The target is a hemerythrin HHE cation binding domain protein from Sphingomonadales.

Target sequence: MMDMTALRGQHEQISLTARQLAQATSDTGTPQSVAALRWSLARQLIAHLALEDRILYPAMQRAPDAAARQTAAQLQGETGALADRFTRYMADWSDDRIAREWSAFCAETRLILAALAERVDRENRTLYPLADQQRRPTPPVARAS

Starting antibody Fv: VH: QVQLQESGPGLVKPSETLSLTCTVSGFSTRLQLLHWVRQAPGKGLEWLGVILLKVVVRYNTPFTSRLTISVDTSKNQFSLKLSSVTAADTAVYYCAREYVDSFDHWGQGTLVTVSS VL: EIVLTQSPDFQSVTPKEKVTITCRASQSIGNSLHWYQQKPDQSPKLLIKHASTLESGIPSRFSGSGSGTDFTLTINSLEAEDAATYYCQQDHSPPFTFGQGTKLEIK

Modelled complex:
């Protein structure tokens, strides 16, 4: 039995940390220490994706609604690509490189944060409402009236 | 099921490099946060560091110059190397998985003794 | 660095008694405090996560409370098998740290 409150709470925390990182990288002329923010965001994202893979997607695969199953399968298929993209971003930008190439780092950070926000938005708009509907009884069909 | 198991030499000479491997099963290392923790005989637990996303590491402050943590996803293994060891590095070494902020699974631990 | 100070360091206790162990953080850590049990020659075992959430499979005689800087682990009716060392651990910010441990022995 799945409660969507935890997953939505993770979205709120991820969005907060992403905004903090976006703010810290908004001035391309003023390098800042961002290691703690990048660590927090990556940790939050991995925990979120792992929880979805362990709990949400299995439950949605058993859903009676075919649209719910199809939406879940599509987003589950995209999880690997998102994780790989975040891995490449983190690997490409060592602390030493960030210090040397701050402006380029800010630009790449803006791109990865936009991708993250888009994924969160899609989950909030489509996946999570469908998951909510699967937890409620289907109303009786009132065709005799 | 989730399992973690440490392996490596139990005896290491002073000034050499301590090298350990944690073999994991029951989960993919791609979406995991994997930690090393140690415990000197009769002492408390000491966090050494973590790796996530295969390449992002954080080390406890005293170890930043001596410690390397890495992942080989093709073998579902992650590793610890601690250089320039002394007797103070004698400890049981644990690997642990972090799930939703806490260490929910631990390896059995492996004793490493640093002695001439 | 966030220092966690446990109290007491050691306690000899009688079965069926209520046992209280405290953990104090050197700065506010919200609810980012977890409790582990370690029996002799064994790995640590997670008991309580996020200050007060009981881990699946842990007996209900264990409970946790607190937030901010002051946290408590309670064993409401001590069993002989609860003889162990107990550690608090914070994950509020790296480096992650443990308390020094509290050893419980049975009289």

All structures and binding effects described here are computed predictions, and none has been measured.

H:L52Q + H:V56K is predicted to be severely damaging relative to the starting design. (H: and L: mark the antibody's heavy and light chains, each numbered sequentially; target residues have no prefix.) In CDR-H2, H:L52 originally rests against W39 and A42, and H:V56 against M90. The variant cannot be placed reliably on the target, so its contacts are unknown. Polar and charged side chains probably suit this hydrophobic patch poorly. The starting design remains the incumbent, the best so far.

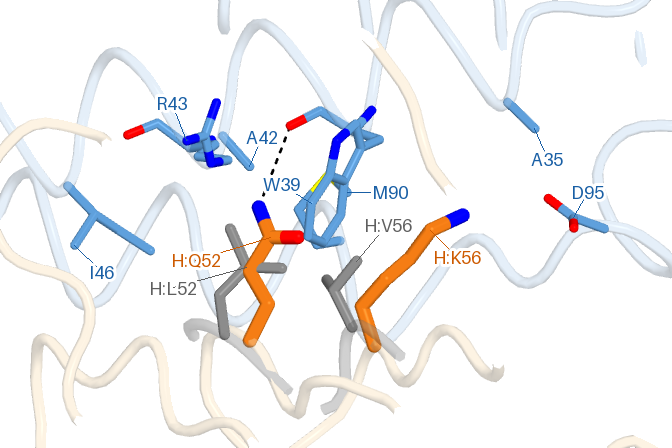
H:L52Q + H:V56K near W39, A42 and M90, with old side chains in gray, new ones in orange and target residues in blue. Only one of the repeated predictions is pictured each time, with dashes for its possible hydrogen bonds; a bond that most other predictions lack is treated as absent in the text.

H:L33D + H:R58K + H:Y99D underperforms badly in silico and is dropped. In the incumbent, H:L33 in CDR-H1 meets R43 and I46, H:R58 in CDR-H2 lies against W39, and H:Y99 in CDR-H3 touches R54. Again no dependable binding mode emerges. Burying a carboxylate beside I46 is a plausible cost, but the replacements cannot be judged separately.

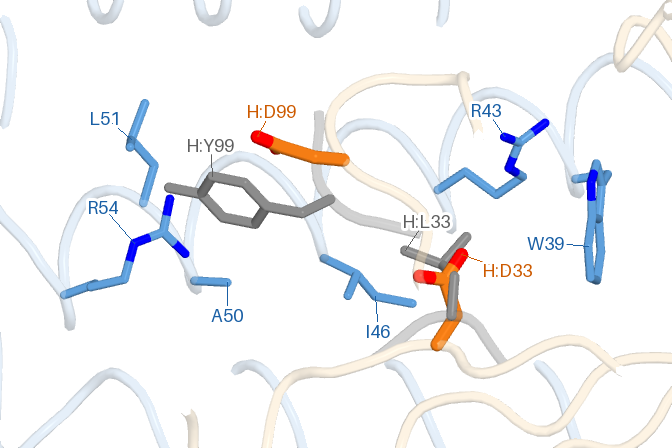
H:L33D and H:Y99D, shown with R43, I46 and R54.

H:V56A is predicted to improve binding and becomes the incumbent. Alanine keeps the contact with M90 and adds A91, while nearby H:R58 gains a salt bridge to D95. The smaller side chain may let CDR-H2 settle closer to this helix.

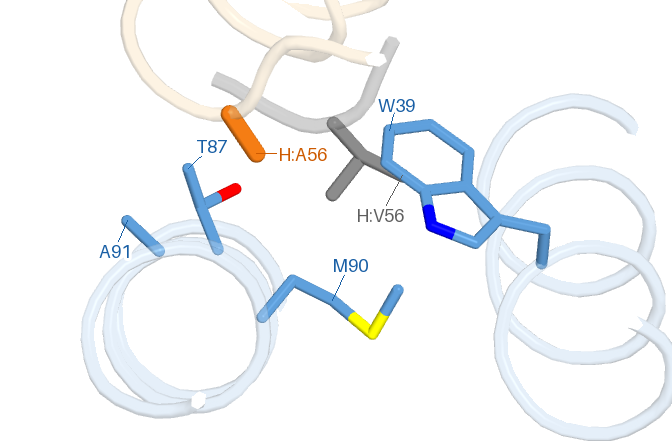
H:V56A beside W39, T87, M90 and A91.

With H:L31H + H:L33D + L:P94M, the modelled interaction gets much weaker, and the incumbent stands. H:L31 in CDR-H1 covers I46, L49 and A50; histidine retains only L49, although it hydrogen-bonds to D53. H:D33 stays against I46 but loses R43, forming no salt bridge despite its charge. In CDR-L3, L:M94 keeps proline's contact with W39 and adds R43. Elsewhere, H:A56 loses A91. Making CDR-H1 polar where it covers nonpolar surface is the likeliest problem, particularly as H:L33D has now appeared in two poor designs.

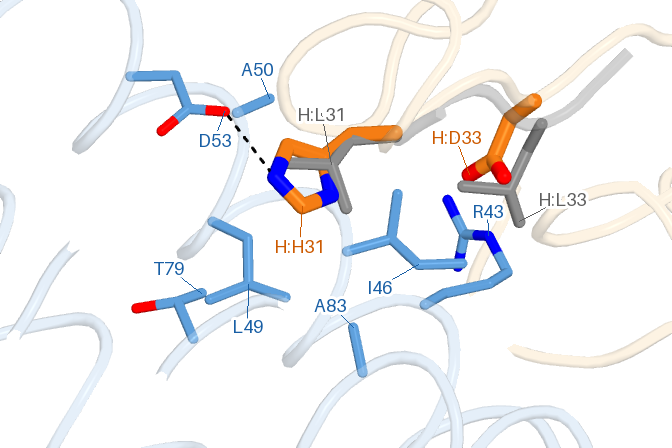
H:L31H and H:L33D among R43, I46, L49, A50 and D53.

H:L31F + H:V55I is predicted to boost binding, and both replacements are carried forward. H:F31 preserves leucine's contacts with I46, L49 and A50 and extends to D53, T79 and A83, spanning two helices. In CDR-H2, H:V55 touches only T87, whereas isoleucine also reaches R88 and A91. Both larger side chains appear to bury more surface, and either could supply the gain.

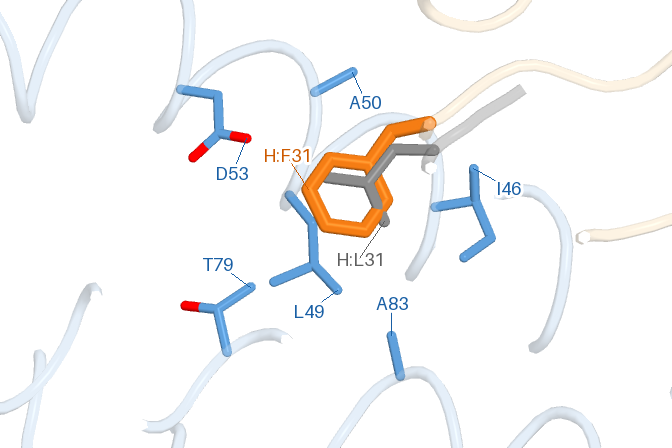
H:L31F with I46, L49, A50, D53, T79 and A83.

H:Q32A is predicted to impair binding sharply and is not kept. Glutamine and alanine alike only graze I46, so direct contact does not explain the result. Around them, H:F31 loses I46, H:V50 loses W39 and H:A56 loses M90, although H:R30 gains a salt bridge to D53 and H:L33 meets R43. The glutamine may support the shape of CDR-H1 and thereby the seating of the heavy chain.

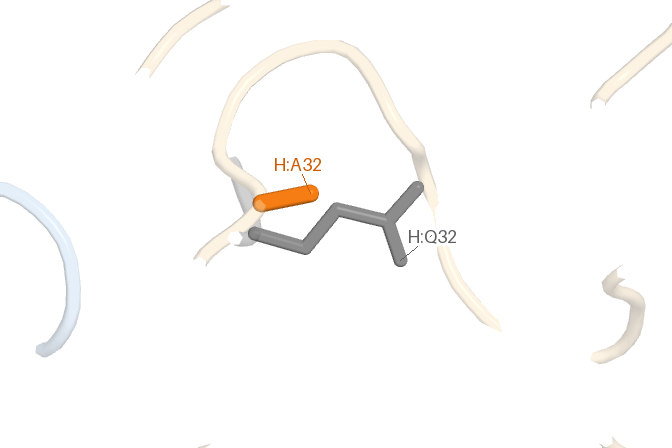
H:Q32A, with no target residue near enough to be drawn.

For H:R30E + L:F96Q, the prediction is greatly diminished binding, leaving the incumbent in place. H:R30 brushes T79 and G80, while glutamate finds no lasting contact. L:F96 in CDR-L3 lies against R43, whereas glutamine only skims W39 and R43. Hydrogen bonds appear from H:T29 to D53 and from H:Y99 to R54, but H:L53 loses A83, and the A36 contact passes from L:S93 to L:P94. The cost could come from removing aromatic cover over R43, from putting a negative charge in the vicinity of D53, or from both.

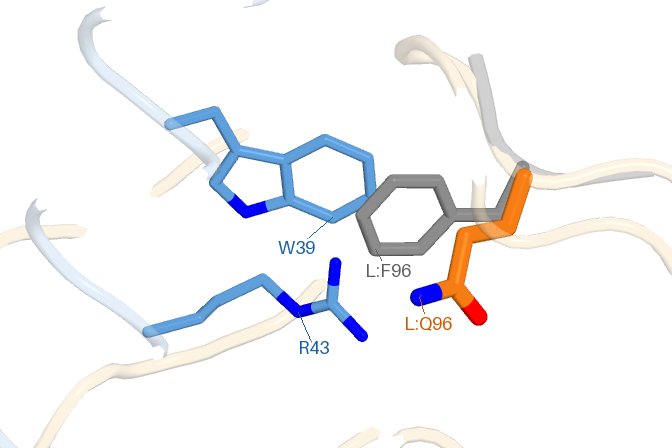
L:F96Q next to W39 and R43.

H:L33I + L:S32L is predicted to be tolerated, with essentially no change, so it does not displace the incumbent. H:I33 touches R43 as well as I46, which leucine already meets. Neither L:S32 nor L:L32 in CDR-L1 engages the target consistently. H:R30 gains a salt bridge to D53 and a hydrogen bond to the Q76 backbone, while H:F31 loses I46 and H:A56 trades M90 and A91 for T87. These gains and losses seem to cancel.

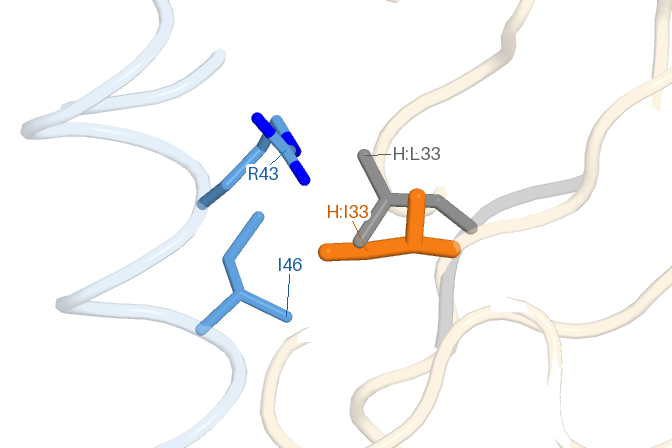
H:L33I alongside R43 and I46.

H:K54H + L:S93L underperforms the incumbent by a wide margin in silico and is set aside. Neither H:K54 nor H:H54 in CDR-H2 holds a stable target contact. In CDR-L3, L:L93 adds A35 to serine's contact with A36, and elsewhere H:L33 picks up R43. The contacts do not account for the drop; an indirect effect of losing the lysine, on loop shape or charge, is one possibility.

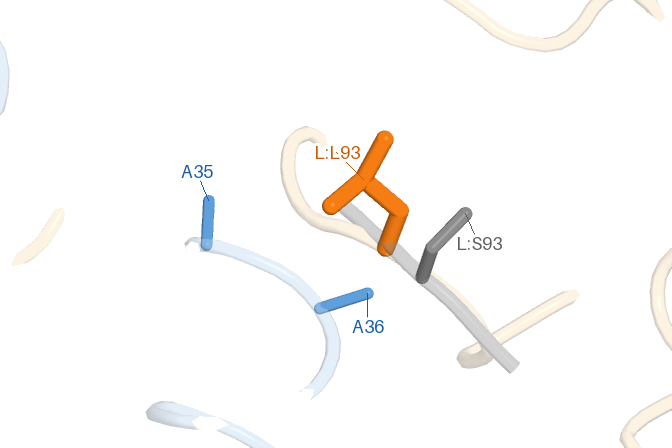
L:S93L beside A35 and A36.

H:L33I + L:D91S + L:S93L is predicted to be advantageous and becomes the incumbent. H:I33 again adds R43 to I46, and L:L93 again adds A35 to A36. In CDR-L3, L:S91 gives up aspartate's salt bridge and packing with R43 but keeps the backbone hydrogen bond. H:R30 now pairs with D53 and hydrogen-bonds to T79 and the Q76 backbone, while H:F31 loses I46 and H:A56 loses M90 and A91.

Because R43 also has H:E98 and H:D101 as partners, a further carboxylate may cost more to bury than it returns. L:D91S is never tested alone, however, so the credit belongs to the combination. The result does show that L:S93L is not harmful in every setting, which casts more suspicion on H:K54H in the preceding design.

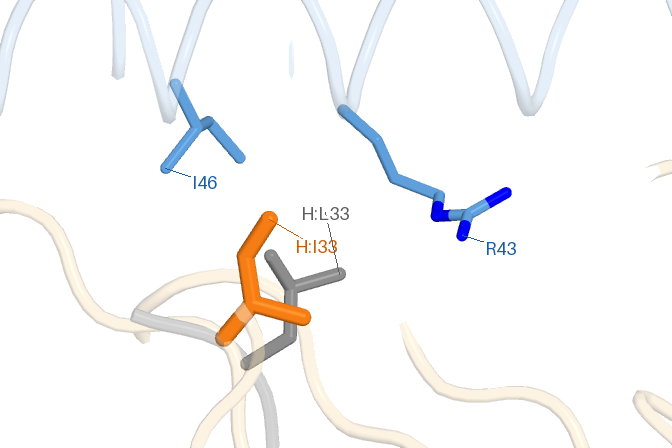
H:L33I with R43 and I46 of the target.

H:I33Q makes the modelled interaction far weaker, so isoleucine stays. Glutamine still contacts R43 and I46 and even adds a hydrogen bond to the R43 backbone, while H:R30 loses its bond to T79. The new bond probably fails to repay the cost of stripping water from the amide. That reading fits the poor designs containing H:D33 and the acceptability of leucine and isoleucine here.

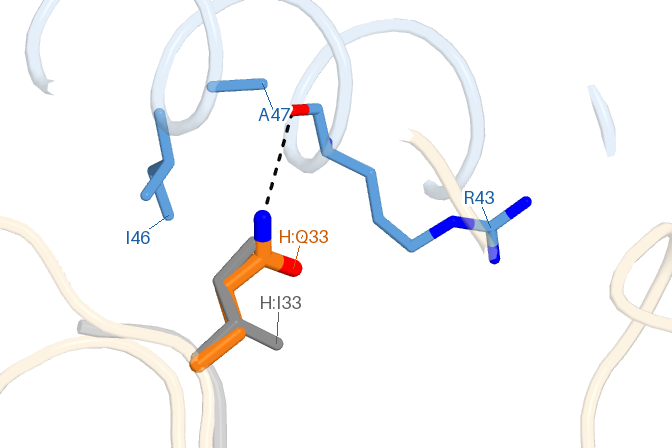
H:I33Q near R43, I46 and A47.

H:R30L + H:I33W + H:L52S is predicted to be highly damaging and is discarded. H:L30 loses arginine's links to D53, Q76 and T79. H:W33 extends beyond R43 and I46 to W39 and A42, while H:S52 abandons W39 and I46 and only grazes T87. The rest of CDR-H2 shifts its contacts: H:L53 loses I46 and T87, H:I55 loses A91, H:V57 meets W39, and H:R58 bonds to the M90 backbone but approaches the like-charged R38. Tryptophan may be crowding this loop out, though either of the other replacements could also explain the loss.

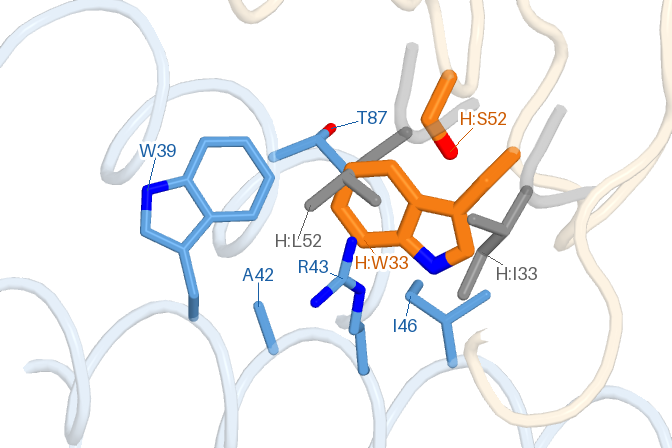
H:I33W and H:L52S amid W39, A42, R43, I46 and T87.

H:F31I + H:D101E is predicted to diminish binding, and neither replacement is retained. H:I31 keeps L49 and A50 and regains I46, but lacks the ring's reach to D53, T79, G80 and A83. In CDR-H3, H:E101 touches R43 without forming aspartate's salt bridge. H:R30 loses its hydrogen bonds to Q76 and T79, while H:E98 gains packing against R43 and L:F96 against W39. Both replacements preserve general chemical character, suggesting that shape or length matters at one or both sites.

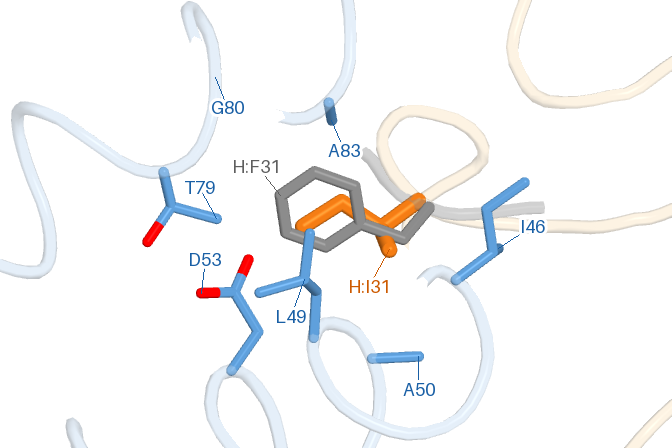
H:F31I with I46, L49, A50, D53, T79, G80 and A83.

With H:L53V + H:Y99K + L:N31S, binding is predicted to be strongly impaired, and the incumbent holds. H:L53 in CDR-H2 fits against I46, A83 and T87, whereas the shorter valine scarcely reaches I46. H:Y99 hydrogen-bonds to Q10 and rests on A47; lysine does neither. L:N31 in CDR-L1 has no persistent contact, nor does its replacement. H:I55 loses T87 and R88 and H:R30 loses T79, although H:F31 and H:L52 gain some packing. The lost leucine and tyrosine contacts are the likeliest causes.

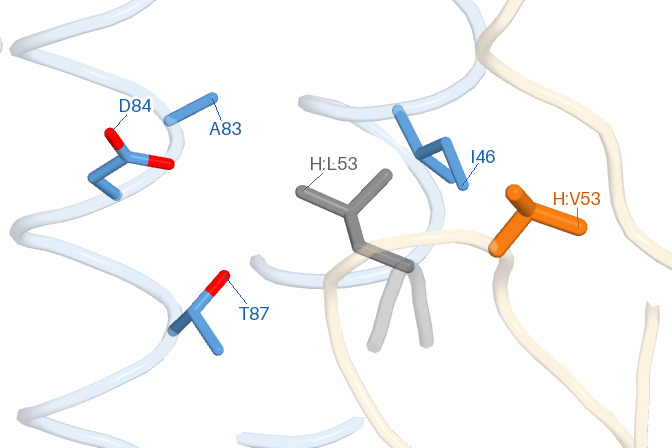
H:L53V near I46, A83, D84 and T87.

The best design overall carries H:L31F + H:L33I + H:V55I + H:V56A + L:D91S + L:S93L. It far outperforms the starting Fv in silico, and its interface is predicted with confidence.

Final sequence: VH: QVQLQESGPGLVKPSETLSLTCTVSGFSTRFQILHWVRQAPGKGLEWLGVILLKIAVRYNTPFTSRLTISVDTSKNQFSLKLSSVTAADTAVYYCAREYVDSFDHWGQGTLVTVSS VL: EIVLTQSPDFQSVTPKEKVTITCRASQSIGNSLHWYQQKPDQSPKLLIKHASTLESGIPSRFSGSGSGTDFTLTINSLEAEDAATYYCQQSHLPPFTFGQGTKLEIK

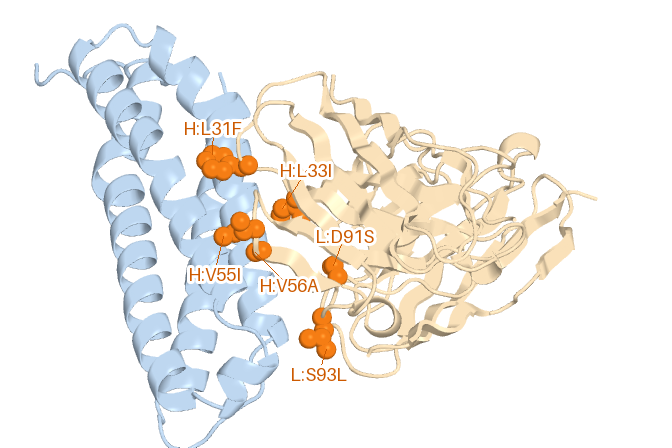
The whole final complex, with the target in pale blue, the binder in pale orange and side chains that differ from the start as orange spheres.

The predictions favor a binder that lays hydrophobic side chains across this target's helices. That means an aromatic H:F31 reaching from L49 to A83, medium-sized aliphatic H:I33, H:L52 and H:L53 around I46, and H:I55 beside a small H:A56 near T87. W39 is covered by H:V50, H:L52, H:R58 and L:P94, while L:H92 and L:L93 meet the patch around A36.

Among polar contacts, they favor H:E98 and H:D101 pairing with R43, with L:F96 against it and a neutral L:S91 bonding through the backbone. Arginines at H:30 and H:58 answer D53 and D95, and H:Y99 reaches Q10.

They argue most directly against glutamine at H:33 and against trimming H:Q32 to alanine, despite its slight contact. With less certainty, because the replacements come in groups, they also disfavor charge or great bulk at H:33, polar or smaller side chains at H:31, H:52, H:53 and L:96, lysine at H:56, and replacing H:R30, H:K54, H:Y99 or H:D101. An added hydrogen bond is a poor reason to give up well-fitted nonpolar packing on this surface.